Engineer: The target is a bacterial SRPBCC family protein.

Target sequence: MEILQTPENALSHSSVTAIINAPIEKVNIADWLLNLPDAEYQRCSTQHIGAAISTTFDGEPVSLNVETIGDALMVQHYVATVYRPDYCRMLSVSDSITKNGRTKVQVLWELKATKIDDNTTLYTNEIHATATPEMFEYMKEHGIELESAAASRQAASDAHNHEETPNFAKSIENKALTGKYNQPF

Starting minibinder: MRQEQIRRRLREVKADNERRAERLGGDELVDLSGFDEDSDDAEAVAEAMLEYIDEAIDEADDLEKAALLYALFNQLVYVLYPDLSPEEISRLR

Predicted starting complex, target first:
Amino acid sequence: MEILQTPENALSHSSVTAIINAPIEKVNIADWLLNLPDAEYQRCSTQHIGAAISTTFDGEPVSLNVETIGDALMVQHYVATVYRPDYCRMLSVSDSITKNGRTKVQVLWELKATKIDDNTTLYTNEIHATATPEMFEYMKEHGIELESAAASRQAASDAHNHEETPNFAKSIENKALTGKYNQPF
Amino acid sequence: MRQEQIRRRLREVKADNERRAERLGGDELVDLSGFDEDSDDAEAVAEAMLEYIDEAIDEADDLEKAALLYALFNQLVYVLYPDLSPEEISRLR
Repeated sequence: MEILQTPENALSHSSVTAIINAPIEKVNIADWLLNLPDAEYQRCSTQHIGAAISTTFDGEPVSLNVETIGDALMVQHYVATVYRPDYCRMLSVSDSITKNGRTKVQVLWELKATKIDDNTTLYTNEIHATATPEMFEYMKEHGIELESAAASRQAASDAHNHEETPNFAKSIENKALTGKYNQPF
Repeated sequence: MRQEQIRRRLREVKADNERRAERLGGDELVDLSGFDEDSDDAEAVAEAMLEYIDEAIDEADDLEKAALLYALFNQLVYVLYPDLSPEEISRLR
């Protein structure tokens, strides 16, 4: 039951690109994401706390991510709705935890590879955060206006996206060229 | 099929319980040694483990620890409740 983002429920939309110095034919975003070790995830941002790869009962891949976005501790439950070498679409009803309490935020994370030339690939890291019915109730309970929550979330999400995107691109590049993540433990 | 799938998930949860604790300077997020991941009745073990982790989340005095335990909780729920959608699962807690 995916919530379509509208002006009335939007918290943030952030899209950042970085260069992968590898031919697109060697890039496999799905393979990279769905085998991503916890240590590599943590190396990609100061705000990355932990990661696990799992599956639903029906075999859908899941990336469970624990991270901070601004003052919110997020538990992301990303189910892969698309997982191809050039595109992953990860949809989550996430926990957002602050000192004020806990609520649910829908997060859509899209990871895209597009060709620049024979030796380089553009990586796009795109994230939409959308208020859930639970979050509207939470905001009403705490006297929080959507405009204020959205402004705060947008700033934090964009800052985080700018930090993680070049690091994700480098990690994807390294795996494309060597078959390995940065430093195995 | 179902029991072996659950055993595999129990093993993953126990491994992740130790691996994630390293960030917090510990050996484990919660003591799971009392749960037999190779049990013939893996579903019963997983349900008991889920309940134990749920209590540990509520007792944690560190938000990062609570969030990491919640990820373990979700890993078990995905295998225990096959009729629930991922959205429904995310709302169990």

Analyst: Every structure and binding outcome here is a computed prediction, not a measurement.

Engineer: Is the variant changing the binder's arginine 93 to tryptophan a stronger or weaker binder than the starting design?

Analyst: Neither, it is predicted to be about on par. This final loop residue hydrogen-bonds to the target's Arg102 through its backbone, as tryptophan also does. Removing the positive charge beside Arg102 brings no evident benefit, so the start remains the baseline.

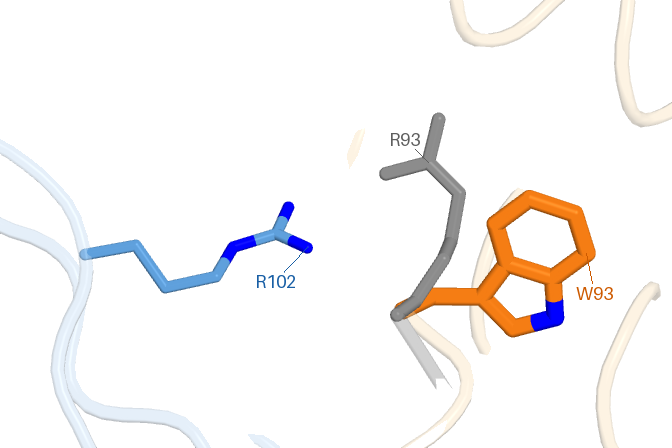
Arginine 93 to tryptophan beside the target's Arg102, with the old side chain gray, the new one orange and the target blue. In every panel, a dashed line is a polar contact in that particular model; the text goes by what most predictions agree on, which may be fewer bonds.

Engineer: Does aspartate 27 to glutamate disrupt association with the target?

Analyst: No, predicted association is promoted, and Glu27 joins the baseline. Neither side chain makes steady contact with the target from this loop, and the binder's Tyr70 loses a hydrogen bond to the target's Asp95. The contacts don't explain the gain.

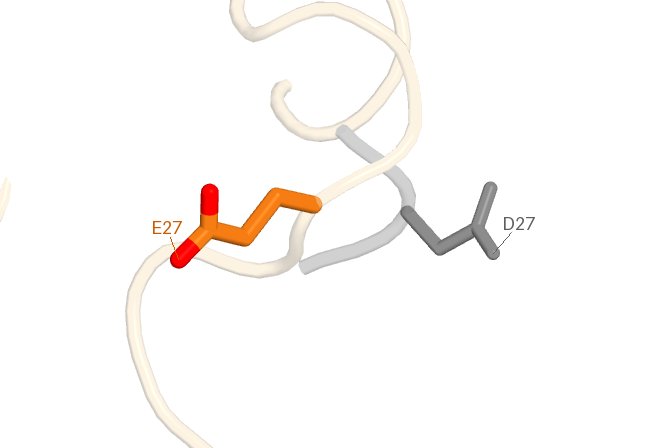
Aspartate 27 to glutamate, with the old binder laid onto the new pose and no target residue close enough to draw.

Engineer: Could arginine 91 to glutamine weaken the interaction?

Analyst: Yes, it is expected to weaken it greatly. Arg91, in the binder's fourth helix, rests against the target's Glu134 and forms a salt bridge with it. Neutral glutamine cannot pair charges, which may explain the loss, though the variant has no reliable bound arrangement to inspect.

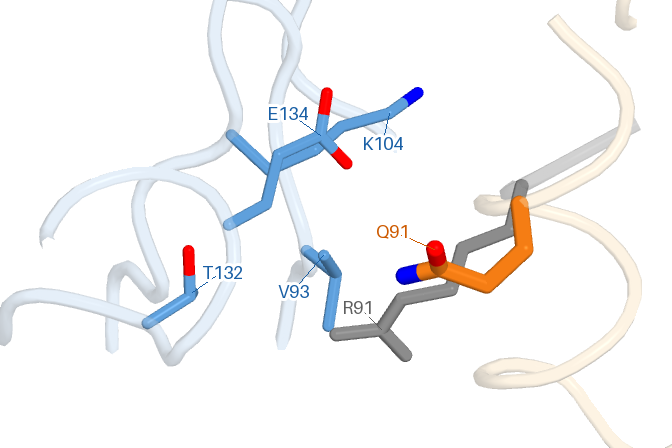
Arginine 91 to glutamine, with the target's Val93, Lys104, Thr132 and Glu134.

Engineer: Would the arginine 23 to tyrosine variant bind better or worse than the baseline?

Analyst: Far worse, by prediction. From the binder's first helix, Arg23 hydrogen-bonds to the target's Gln42 and lies against its Ile49. A rigid ring probably cannot reproduce that combination of flexible stem and polar tip, but the variant's placement is too uncertain to tell.

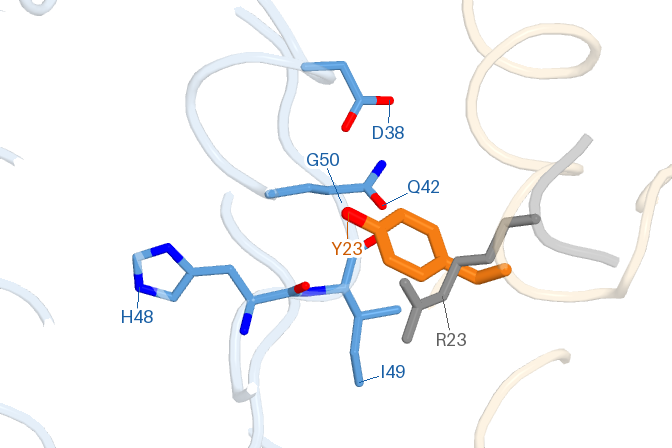
Arginine 23 to tyrosine, laid onto the earlier design's pose, with the target's Asp38, Gln42, His48 and Ile49.

Engineer: Would the binder bind better or worse after asparagine 74 to glutamate?

Analyst: Much worse, the prediction suggests. Asn74, in the binder's third helix, touches the target's Leu64 and His77 and hydrogen-bonds to that histidine. No dependable pose emerges with glutamate. One possible reason is the cost of burying a negative charge beside a leucine.

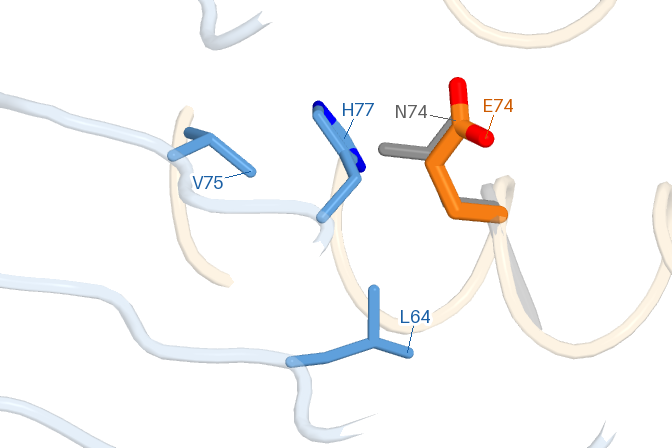
Asparagine 74 to glutamate, with the target's Leu64, Val75 and His77.

Engineer: Is binding preserved in the asparagine 74 to tyrosine variant?

Analyst: Predicted binding is preserved and greatly improved. Tyrosine gives up the contact with the target's Leu64 and the hydrogen bond to its His77. It still lies against that histidine, and now touches the target's Val75 and hydrogen-bonds to its Asp95. A large neutral ring with a polar tip plausibly suits this mixed surface.

The gain comes despite losses elsewhere, including the salt bridge from the binder's Arg20 to the target's Asp38. The baseline now carries Glu27 and Tyr74.

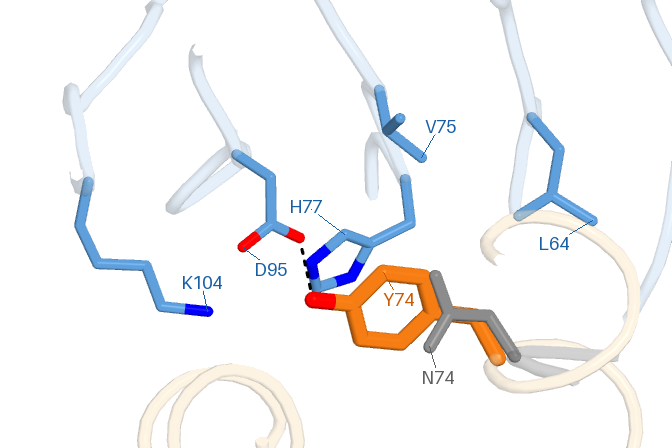
Asparagine 74 to tyrosine, with the target's Leu64, Val75, His77, Asp95 and Lys104.

Engineer: Is the glutamine 5 to tyrosine variant a stronger or weaker binder than that baseline?

Analyst: Weaker, as modelled. Gln5, in the binder's first helix, touches the target's Phe57 and hydrogen-bonds to its backbone, whereas tyrosine only grazes the target's Thr55. The backbone bond between the binder's Tyr78 and Phe57 also goes. Contacts gained elsewhere apparently fail to offset the lost bonds along this stretch.

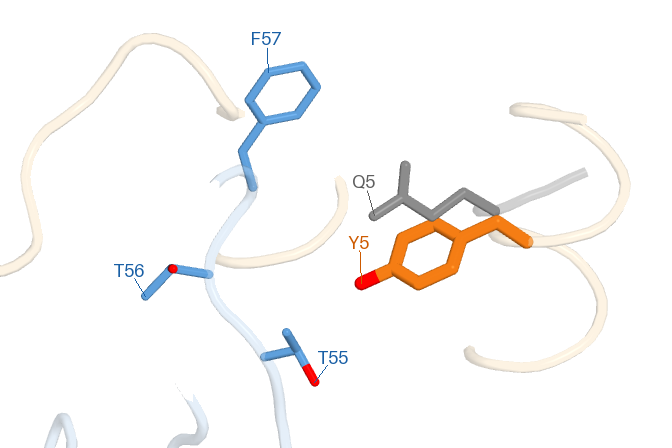
Glutamine 5 to tyrosine, with the target's Thr55, Thr56 and Phe57.

Engineer: Does alanine 67 to leucine disrupt association?

Analyst: Yes, severe disruption is predicted. Ala67, in the binder's third helix, sits against the target's Leu73. Leucine instead meets the target's Gly50, Ala51 and Val66, while the binder's Leu68 loses Val66 and its Tyr74 loses the target's Val75. The added bulk seems to displace a helix that already fits closely.

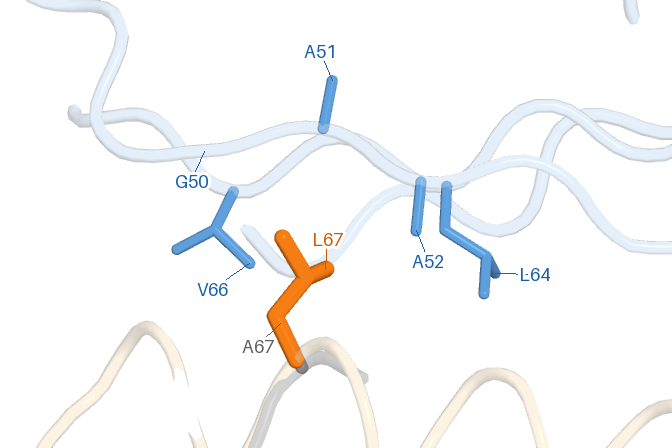
Alanine 67 to leucine, with the old binder laid onto the new pose, near the target's Gly50, Ala51 and Val66.

Engineer: Could serine 90 to glutamate weaken the interaction?

Analyst: Yes, the computed weakening is large. In the binder's fourth helix, both residues touch the target's Val93 and make a backbone hydrogen bond to its Lys104. Glutamate even adds a hydrogen bond to the target's His77. However, the binder's Gln5 and Arg9 lose their bonds to the target backbone, so accommodating the longer, charged side chain may strain the fit elsewhere.

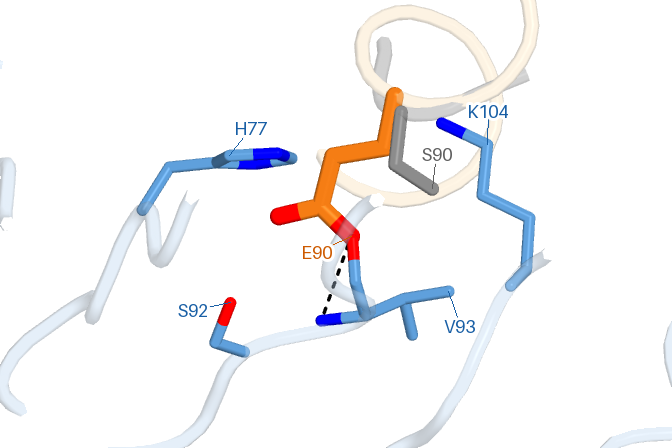
Serine 90 to glutamate, with the target's His77, Ser92, Val93 and Lys104.

Engineer: Would the arginine 19 to tyrosine variant bind better or worse than the baseline?

Analyst: Neither; predicted binding is about the same. Arg19, in the binder's first helix, touches the target's Asp38, and tyrosine keeps that contact while adding a hydrogen bond. The binder's Arg20 and Arg23 gain salt bridges to Asp38, but Arg23 leaves the target's Ile49. These shifts bring no net advantage, and Arg19 stays.

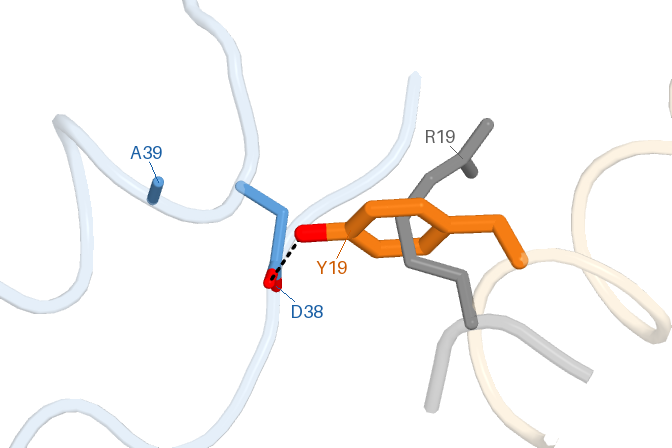
Arginine 19 to tyrosine, with the target's Asp38 and Ala39.

Engineer: Would the binder bind better or worse after tyrosine 78 to leucine?

Analyst: It is expected to bind far worse. Tyr78, in the binder's third helix, spans the target's Thr56, His77 and Val79 and hydrogen-bonds to His77. Leucine touches the target's Thr56 and Val62 and keeps the backbone bond with its Phe57, but reaches neither His77 nor Val79. The ring's reach and its hydroxyl likely supply what hydrophobicity alone cannot.

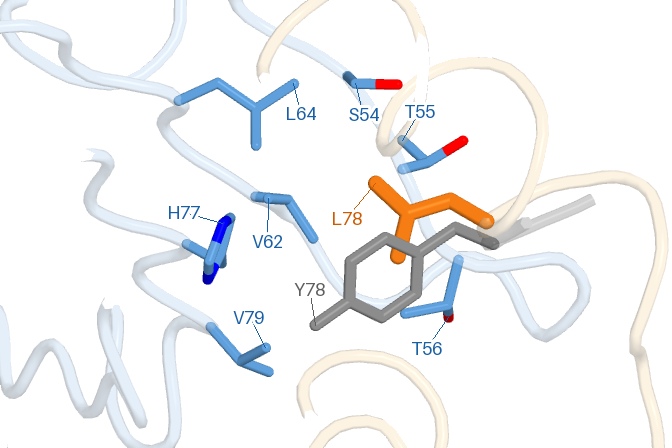
Tyrosine 78 to leucine, with the target's Thr56, Val62, His77 and Val79.

Engineer: Is binding preserved in the arginine 9 to isoleucine variant?

Analyst: Preserved and improved, according to the prediction. Arg9, in the binder's first helix, hydrogen-bonds to the target's Ser54 and Thr55, while isoleucine simply rests on Ser54. The binder's Gln5 gains hydrogen bonds to the target's Thr55 and Thr56, and the binder's Arg20 regains its salt bridge, although some packing is lost elsewhere.

A shorter, nonpolar side chain may let the helix settle better against this strand. Ile9 joins Glu27 and Tyr74 in the baseline.

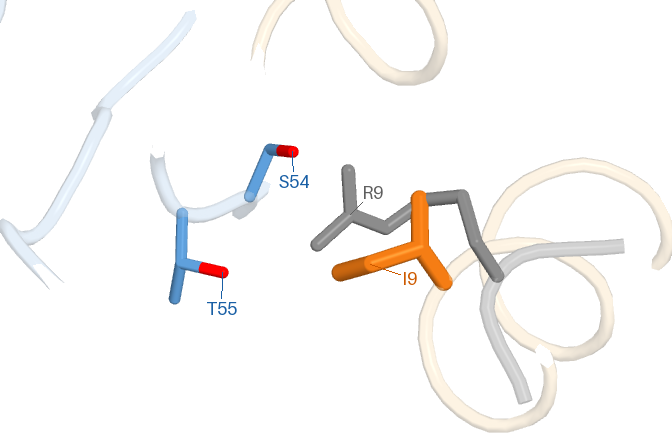
Arginine 9 to isoleucine, with the target's Ser54 and Thr55.

Engineer: Is the arginine 19 to lysine variant stronger or weaker than this baseline?

Analyst: Neither, its modelled binding is on par. The binder's Arg19 now both touches the target's Asp38 and forms a salt bridge with it. Lysine keeps only the touch, and the binder's Gln75 loses contact with the target's Ala52. This bridge appears dispensable, and the baseline stands.

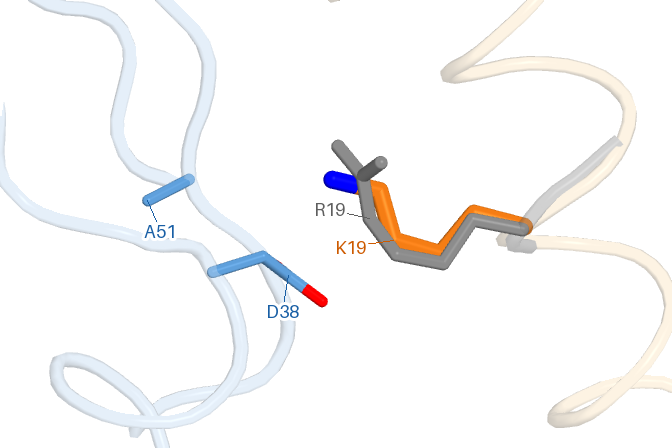
Arginine 19 to lysine, with the target's Asp38 and Ala51.

Engineer: Does arginine 19 to glycine disrupt association?

Analyst: No, predicted association is essentially unaffected, even though glycine has no steady contact with the target. Together with tyrosine and lysine, this suggests the position contributes little, perhaps because the binder's Arg20 also pairs with the target's Asp38. The baseline keeps arginine.

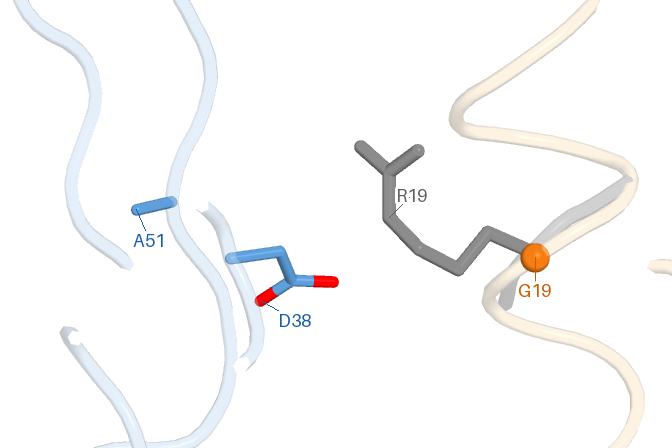
Arginine 19 to glycine, with the target's Asp38 and Ala51.

Engineer: Could tyrosine 74 to serine weaken the interaction?

Analyst: Yes, it is predicted to. In this baseline, the binder's Tyr74 lies against the target's His77 and hydrogen-bonds to its Lys104. Serine touches only the target's Leu64. The binder's Tyr70 picks up His77, but its Arg20 loses the salt bridge. Serine is probably too short to cover the patch that tyrosine spans.

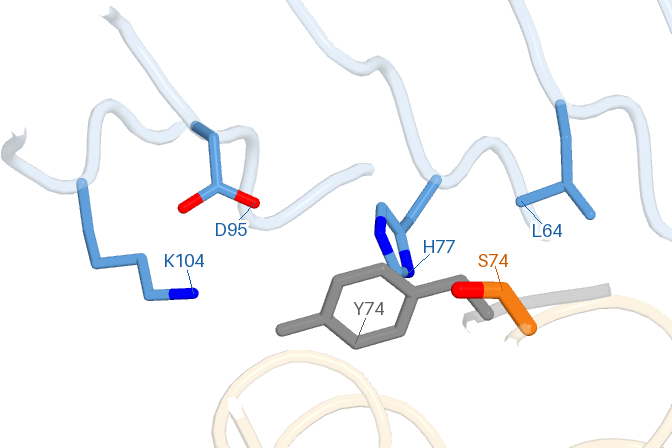
Tyrosine 74 to serine, with the target's Leu64, His77, Asp95 and Lys104.

Engineer: Would the isoleucine 9 to valine variant bind better or worse?

Analyst: Neither; the computed result is about the same. Isoleucine rests on the target's Ser54, while the smaller valine just brushes Ser54 and Thr55, and the binder's Glu12 gains contact with the target's Ile53. Either branched side chain seems adequate, so tight packing here may matter little. Ile9 stays.

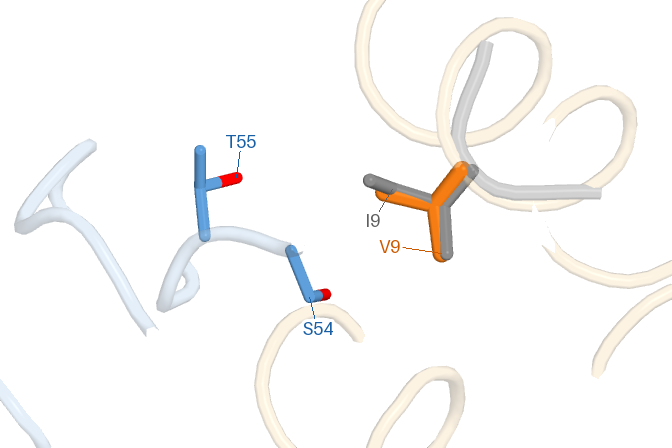
Isoleucine 9 to valine, with the target's Ser54 and Thr55.

Engineer: Would the binder bind better or worse after glutamine 5 to methionine?

Analyst: Neither, it is expected to be similar, so Gln5 stays. Glutamine hydrogen-bonds to the target's Thr55 and the backbone of its Thr56 and Phe57, whereas methionine only skims that stretch. Those bonds therefore seem inessential, and tyrosine's earlier setback may owe more to its rigid bulk.

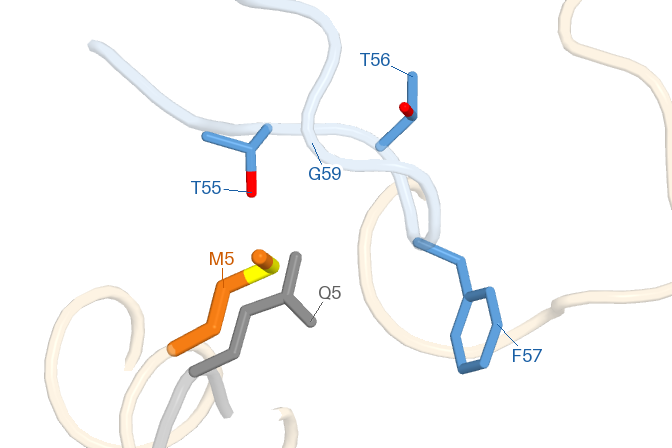
Glutamine 5 to methionine, with the target's Thr55, Thr56, Phe57 and Gly59.

Engineer: Which design is best overall?

Analyst: The one combining aspartate 27 to glutamate, asparagine 74 to tyrosine and arginine 9 to isoleucine. It is predicted to bind far better than the start, with a confidently modelled interface.

Final sequence: MRQEQIRRILREVKADNERRAERLGGEELVDLSGFDEDSDDAEAVAEAMLEYIDEAIDEADDLEKAALLYALFYQLVYVLYPDLSPEEISRLR

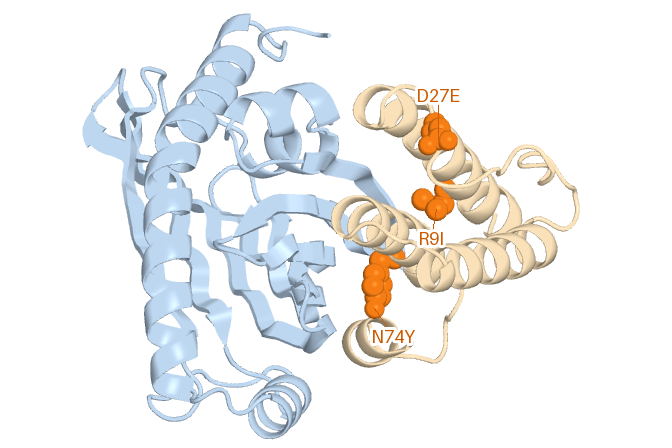
The whole final complex, with the target pale blue, the binder pale orange and side chains that differ from the start as orange spheres.

Engineer: What does this target want from a binder?

Analyst: The predictions favor tyrosines at binder positions 74 and 78, both against the target's His77, with small residues at 67 and 90. They also favor arginine at 23, reaching the target's Gln42 and Ile49, and at 91, pairing with its Glu134.

Isoleucine or valine suits binder position 9, flexible glutamine or methionine suits 5, and glutamate is preferred to aspartate at 27 for unclear reasons. Position 19 tolerates every replacement tried.

They argue against tyrosine at 5 or 23, leucine at 67 or 78, glutamate at 74 or 90, serine at 74 and glutamine at 91. An added contact is no guarantee of better predicted binding, so each change needs judging across the whole interface.